Interviewer: The target is a DUF1488 family protein from Cupriavidus: MTALVEWTREHTCRLFPMSAEYHRSDGNQVQVSWQAEPAGSPGRCRLSAALQFDQSVIDAVYLADAAELARIGARLASVVSRRLAEDDIACLAGTALVIPVGEGLLSH

The starting binder is an antibody Fv with a heavy chain (HC) and a light chain (LC): VH: QVQLVQSGAEVKKPGASVKVSCKAFGYTFTDDHIHWVRQAPGQGLEWVGWIDPKDGDTKYAQKFQGRVTMTRDTSISTAYMELSRLRSDDTAVYYCARNDTNILGGALDVWGQGTMVTVSS VL: DIQMTQSPSSVSASVGDRVTIACRASQDIYNLLNWYQQRPGKAPQLLIYAANKLQSGVPSRFSGSGSGTDFTLTINSLQPEDFATYYCQQGLSDLYTFGGGTKLEIK

Where do they meet?

Designer: The site spans target helices and loops. HC CDR3 lies along target Phe16 to Ser19 and reaches Gln35 on a strand. The LC meets target Arg14, Leu15 and the stretch from Ala77 to Asp88. Numbering is sequential along each chain. All structures and effects here come from computation rather than experiment.

Interviewer: What happens with HC threonine 101 to serine plus HC isoleucine 103 to methionine?

Designer: Predicted binding is stronger, making this the best design so far. HC Ser101 keeps the backbone hydrogen bonds to target Met18 and Ser19, though it loses threonine's packing against Met18. Either residue at HC 103 only grazes target Pro17. These contacts don't explain the gain, and neither mutation can be credited alone.

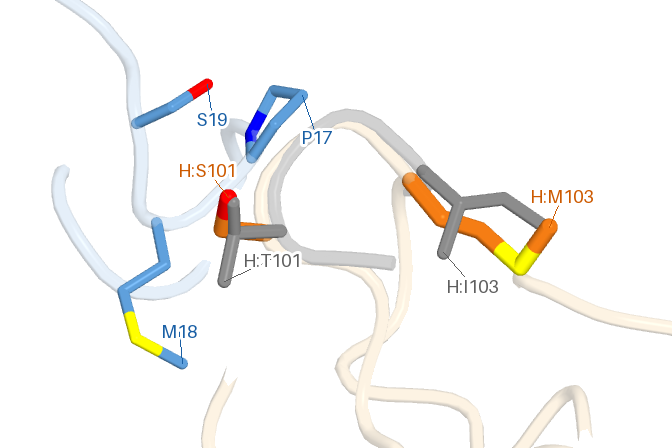
HC threonine 101 to serine and isoleucine 103 to methionine, with old side chains gray, new ones orange, and target Pro17, Met18 and Ser19 blue. In every panel, a dashed line is a polar contact in that particular model; a bond that most other predictions lack is treated as absent in the text.

Interviewer: And HC methionine 103 to phenylalanine with LC lysine 53 to histidine?

Designer: The predicted effect is strongly negative. LC Lys53 had a hydrogen bond to the target Leu84 backbone and a salt bridge to Asp88. Histidine, shorter and mostly neutral, may replace neither, but the mutant cannot be placed reliably, and the phenylalanine could also be responsible.

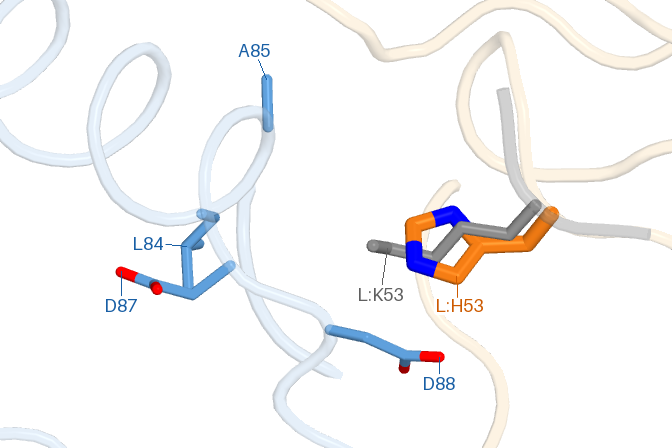
LC lysine 53 to histidine, near target Leu84, Ala85, Asp87 and Asp88.

Interviewer: What about LC leucine 32 to valine?

Designer: Predicted affinity is much higher, and the mutation is carried forward. Leucine rested against target Arg14 and Leu15, whereas valine hardly reaches them. The smaller side chain may relieve crowding and let neighboring LC residues settle around that arginine.

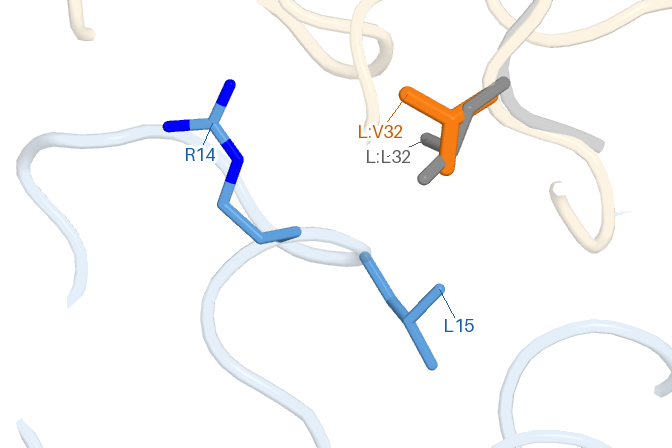
LC leucine 32 to valine, beside target Arg14 and Leu15.

Interviewer: How does HC asparagine 102 to serine fare?

Designer: Predicted binding is about the same, so asparagine stays. Its hydrogen bond to target Ser19 and packing against Gln35 give way to glancing contacts, which suggests those interactions add little net benefit.

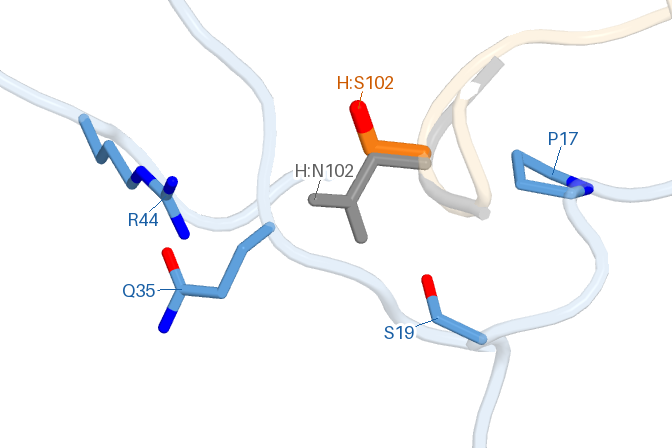
HC asparagine 102 to serine, with target Pro17, Ser19 and Gln35.

Interviewer: And HC serine 101 to leucine with LC glycine 91 to tyrosine?

Designer: The pair is computed to be unfavorable. Both positions keep their backbone hydrogen bonds, HC 101 to target Met18 and Ser19, and LC 91 to target Arg14. LC Val32 gains packing against that arginine, but HC His33 loses target Met18, and LC Tyr30 loses target Leu15 and Ser81. The added bulk may shift the interface.

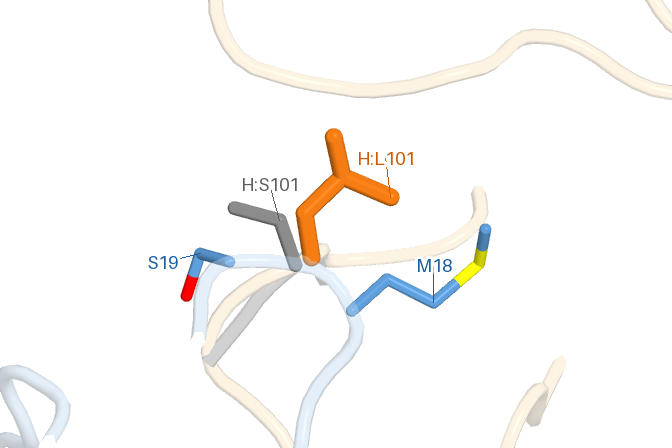
HC serine 101 to leucine, beside target Met18 and Ser19.

Interviewer: What does HC methionine 103 to glycine do?

Designer: The predicted effect is neutral, and methionine remains. It only brushes target Pro17, as glycine does Pro17 and Met18, so the side chain seems dispensable. The salt bridge from LC Lys53 to target Asp88 also disappears, without evident cost.

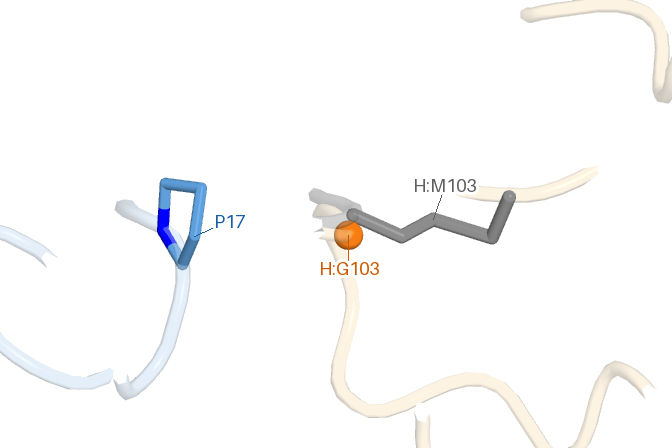
HC methionine 103 to glycine, near target Pro17.

Interviewer: And HC leucine 104 to phenylalanine?

Designer: Predicted affinity is essentially unchanged, so leucine is kept. The ring preserves contact with target Phe16 and Pro17 and extends to Trp34 and Leu84, while LC Lys53 again loses its salt bridge. This hydrophobic patch apparently accepts a larger residue without rewarding it overall.

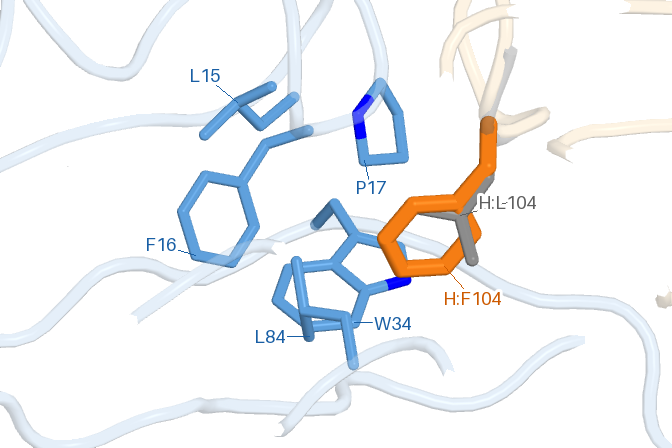
HC leucine 104 to phenylalanine, among target Phe16, Pro17, Trp34 and Leu84.

Interviewer: What about LC tyrosine 96 to aspartate?

Designer: Predicted binding is weaker. Tyrosine lightly touches target Arg14, and aspartate, despite its complementary charge, makes no lasting target contact. The ring may help support the binder's own loops, though the target contacts don't settle that.

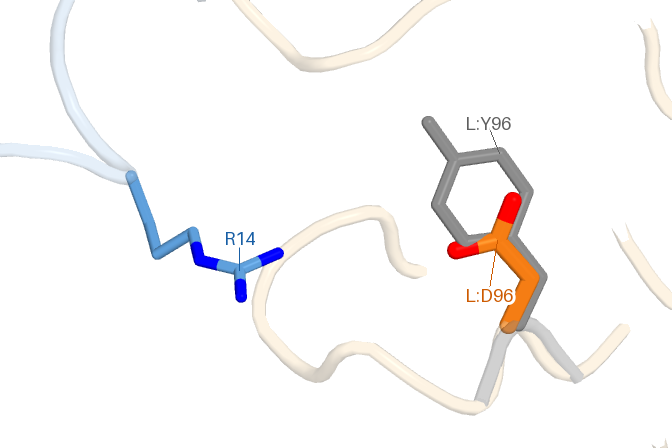
LC tyrosine 96 to aspartate, near target Arg14.

Interviewer: And HC methionine 103 to phenylalanine with LC tyrosine 30 to glutamine?

Designer: This mutant is computed to be highly unfavorable. LC Tyr30 covered target Leu15, Ala77, Ser78 and Ser81, a helical surface that plausibly suits a broad ring better than a flexible amide. There is no dependable structure to check, however. Both mutants containing HC Phe103 share that problem, so it too is suspect.

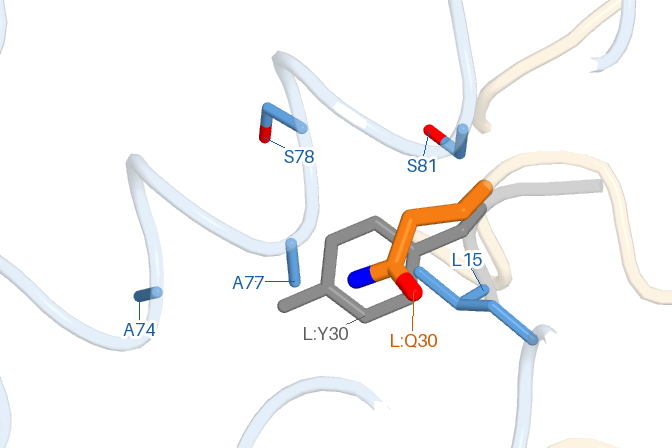
LC tyrosine 30 to glutamine, with target Leu15, Ala77, Ser78 and Ser81.

Interviewer: How does LC lysine 53 to leucine fare?

Designer: Predicted affinity is lower. Leucine loses both the hydrogen bond to the target Leu84 backbone and the salt bridge to Asp88, with nothing stable in their place. Since other mutants shed the bridge harmlessly, the hydrogen bond may matter more.

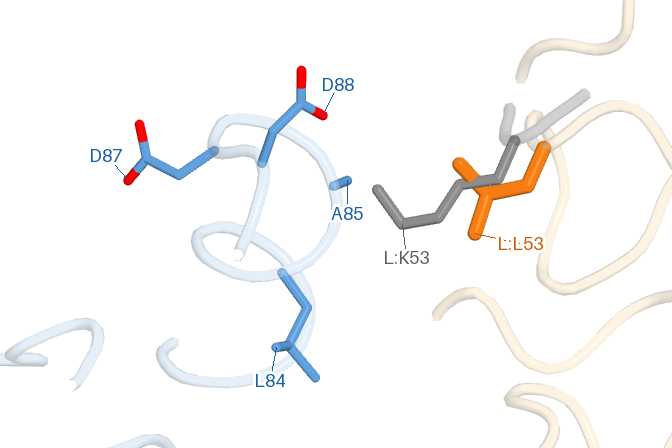
LC lysine 53 to leucine, near target Leu84 and Asp88.

Interviewer: What about HC serine 101 to arginine with LC asparagine 52 to glutamine?

Designer: Predicted binding is much weaker. HC Arg101 keeps the backbone bonds and adds packing against target Ser19, and LC Gln52 still bonds to the target Ala85 backbone. But LC Asn31 loses contact with target Ser81, and LC Lys53 loses its bond to target Leu84. The longer side chains may displace the LC from that helix.

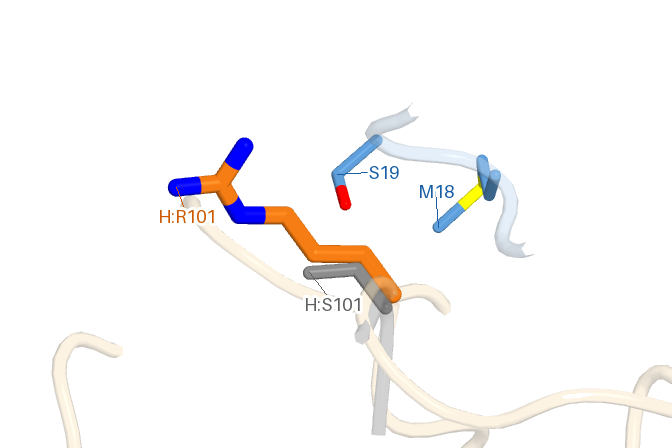
HC serine 101 to arginine, beside target Met18 and Ser19.

Interviewer: And LC lysine 53 to phenylalanine with LC aspartate 94 to phenylalanine?

Designer: The predicted effect is negative. LC Phe53 merely skims target Leu84, without lysine's polar bonds. LC Asp94 had a salt bridge to target Arg14, which becomes simple packing, and LC Asn31 loses target Ser81. Rings seem poor substitutes for these charges, although the two effects can't be separated.

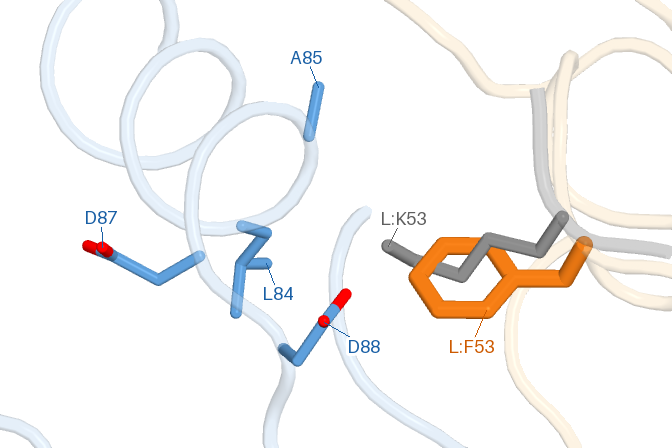
LC lysine 53 to phenylalanine, with target Leu84, Ala85 and Asp88.

Interviewer: What happens with HC asparagine 102 to histidine plus LC asparagine 52 to arginine?

Designer: Predicted affinity is far lower. Both positions keep their contacts, HC His102 adds a hydrogen bond to the target Gln35 backbone, and LC Arg52 adds packing against target Ala85. Yet LC Asn31 again loses target Ser81, and LC Lys53 its bond to target Leu84. Both mutants that lengthen LC 52 show these losses, hinting at limited room there, though neither isolates it.

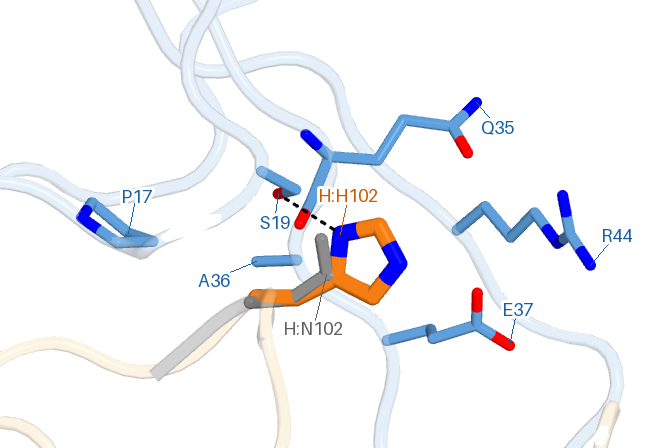
HC asparagine 102 to histidine, near target Ser19, Gln35 and Glu37.

Interviewer: And HC leucine 104 to methionine with HC glycine 106 to tyrosine?

Designer: The pair is computed to be favorable and joins the best design so far. HC Met104 keeps target Pro17 and trades Phe16 for Trp34 and Leu84. Where glycine had no persistent contact, HC Tyr106 hydrogen bonds to the target Cys13 backbone and lies against Arg14 and Met18. A flexible hydrophobic chain and a polar-tipped ring plausibly fill this surface better, even though LC Tyr30 loses target Ser81.

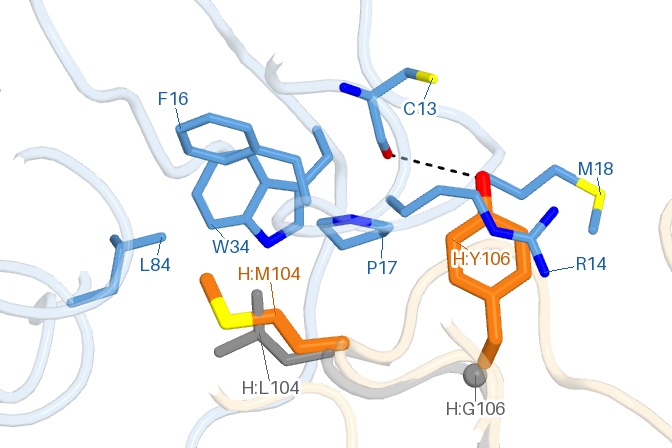
HC leucine 104 to methionine and glycine 106 to tyrosine, among target Cys13, Arg14, Pro17, Met18, Trp34 and Leu84.

Interviewer: What about HC asparagine 102 to arginine with LC asparagine 31 to glutamine?

Designer: Predicted binding is weaker. HC Arg102 stays against target Gln35 but exchanges the hydrogen bond to Ser19 for a salt bridge to Glu37. LC 31 remains at the fringe of target Leu15, Ser81 and Leu84. The bridge may not repay the cost of confining arginine, but the contacts single out neither mutation.

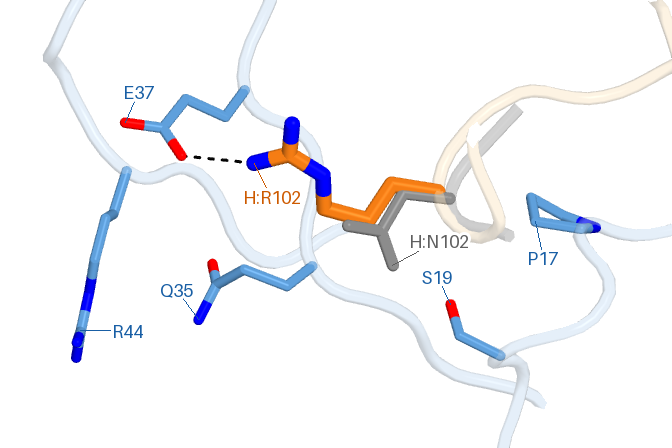
HC asparagine 102 to arginine, with target Ser19, Gln35 and Glu37.

Interviewer: And HC tyrosine 106 to glycine with LC tyrosine 96 to phenylalanine?

Designer: The predicted effect is negative. HC Gly106 gives up the contacts with target Cys13, Arg14 and Met18, and LC Phe96 loses a faint touch on target Arg14. That fits a useful role for HC Tyr106, though the missing LC hydroxyl could contribute.

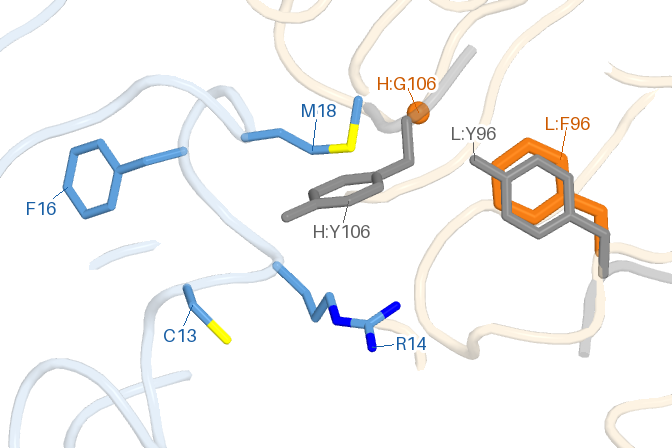
HC tyrosine 106 to glycine and LC tyrosine 96 to phenylalanine, near target Cys13, Arg14 and Met18.

Interviewer: Which design is best overall?

Designer: The one with HC Ser101, Met103, Met104 and Tyr106, plus LC Val32. Its predicted binding is much stronger than the starting design's, and its interface is modelled with confidence: VH: QVQLVQSGAEVKKPGASVKVSCKAFGYTFTDDHIHWVRQAPGQGLEWVGWIDPKDGDTKYAQKFQGRVTMTRDTSISTAYMELSRLRSDDTAVYYCARNDSNMMGYALDVWGQGTMVTVSS VL: DIQMTQSPSSVSASVGDRVTIACRASQDIYNVLNWYQQRPGKAPQLLIYAANKLQSGVPSRFSGSGSGTDFTLTINSLQPEDFATYYCQQGLSDLYTFGGGTKLEIK

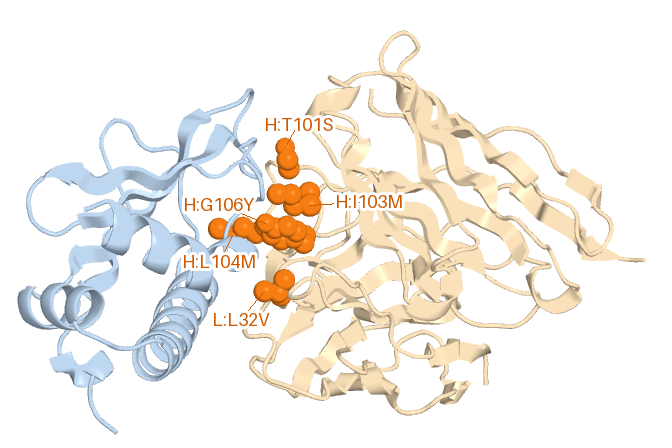
The whole final complex, with the target pale blue, the binder pale orange and side chains that differ from the start as orange spheres.

Interviewer: So what does this target want from a binder?

Designer: The predictions favor an HC CDR3 that pairs its backbone with target Met18 and Ser19 through a small residue at HC 101, with HC His33 also against Met18. They favor a hydrophobic side chain at HC 104 for target Pro17, Trp34 and Leu84, together with tyrosine at HC 106. HC 102 and 103 tolerate smaller residues.

On the LC, they favor compact valine at 32, with the backbone of 91 to 93 and acidic Asp94 surrounding target Arg14. Along the target helix, the preferred set is a ring at LC 30, a short amide at LC 52 and a hydrogen bond donor, lysine, at LC 53.

They argue against leucine at LC 53 and aspartate at LC 96. Less certainly, because the evidence comes from paired mutations, they discourage phenylalanine at HC 103 and extra bulk at HC 101, HC 102, LC 52 or LC 91. A mutant can gain contacts locally and still have lower predicted affinity when others are lost elsewhere.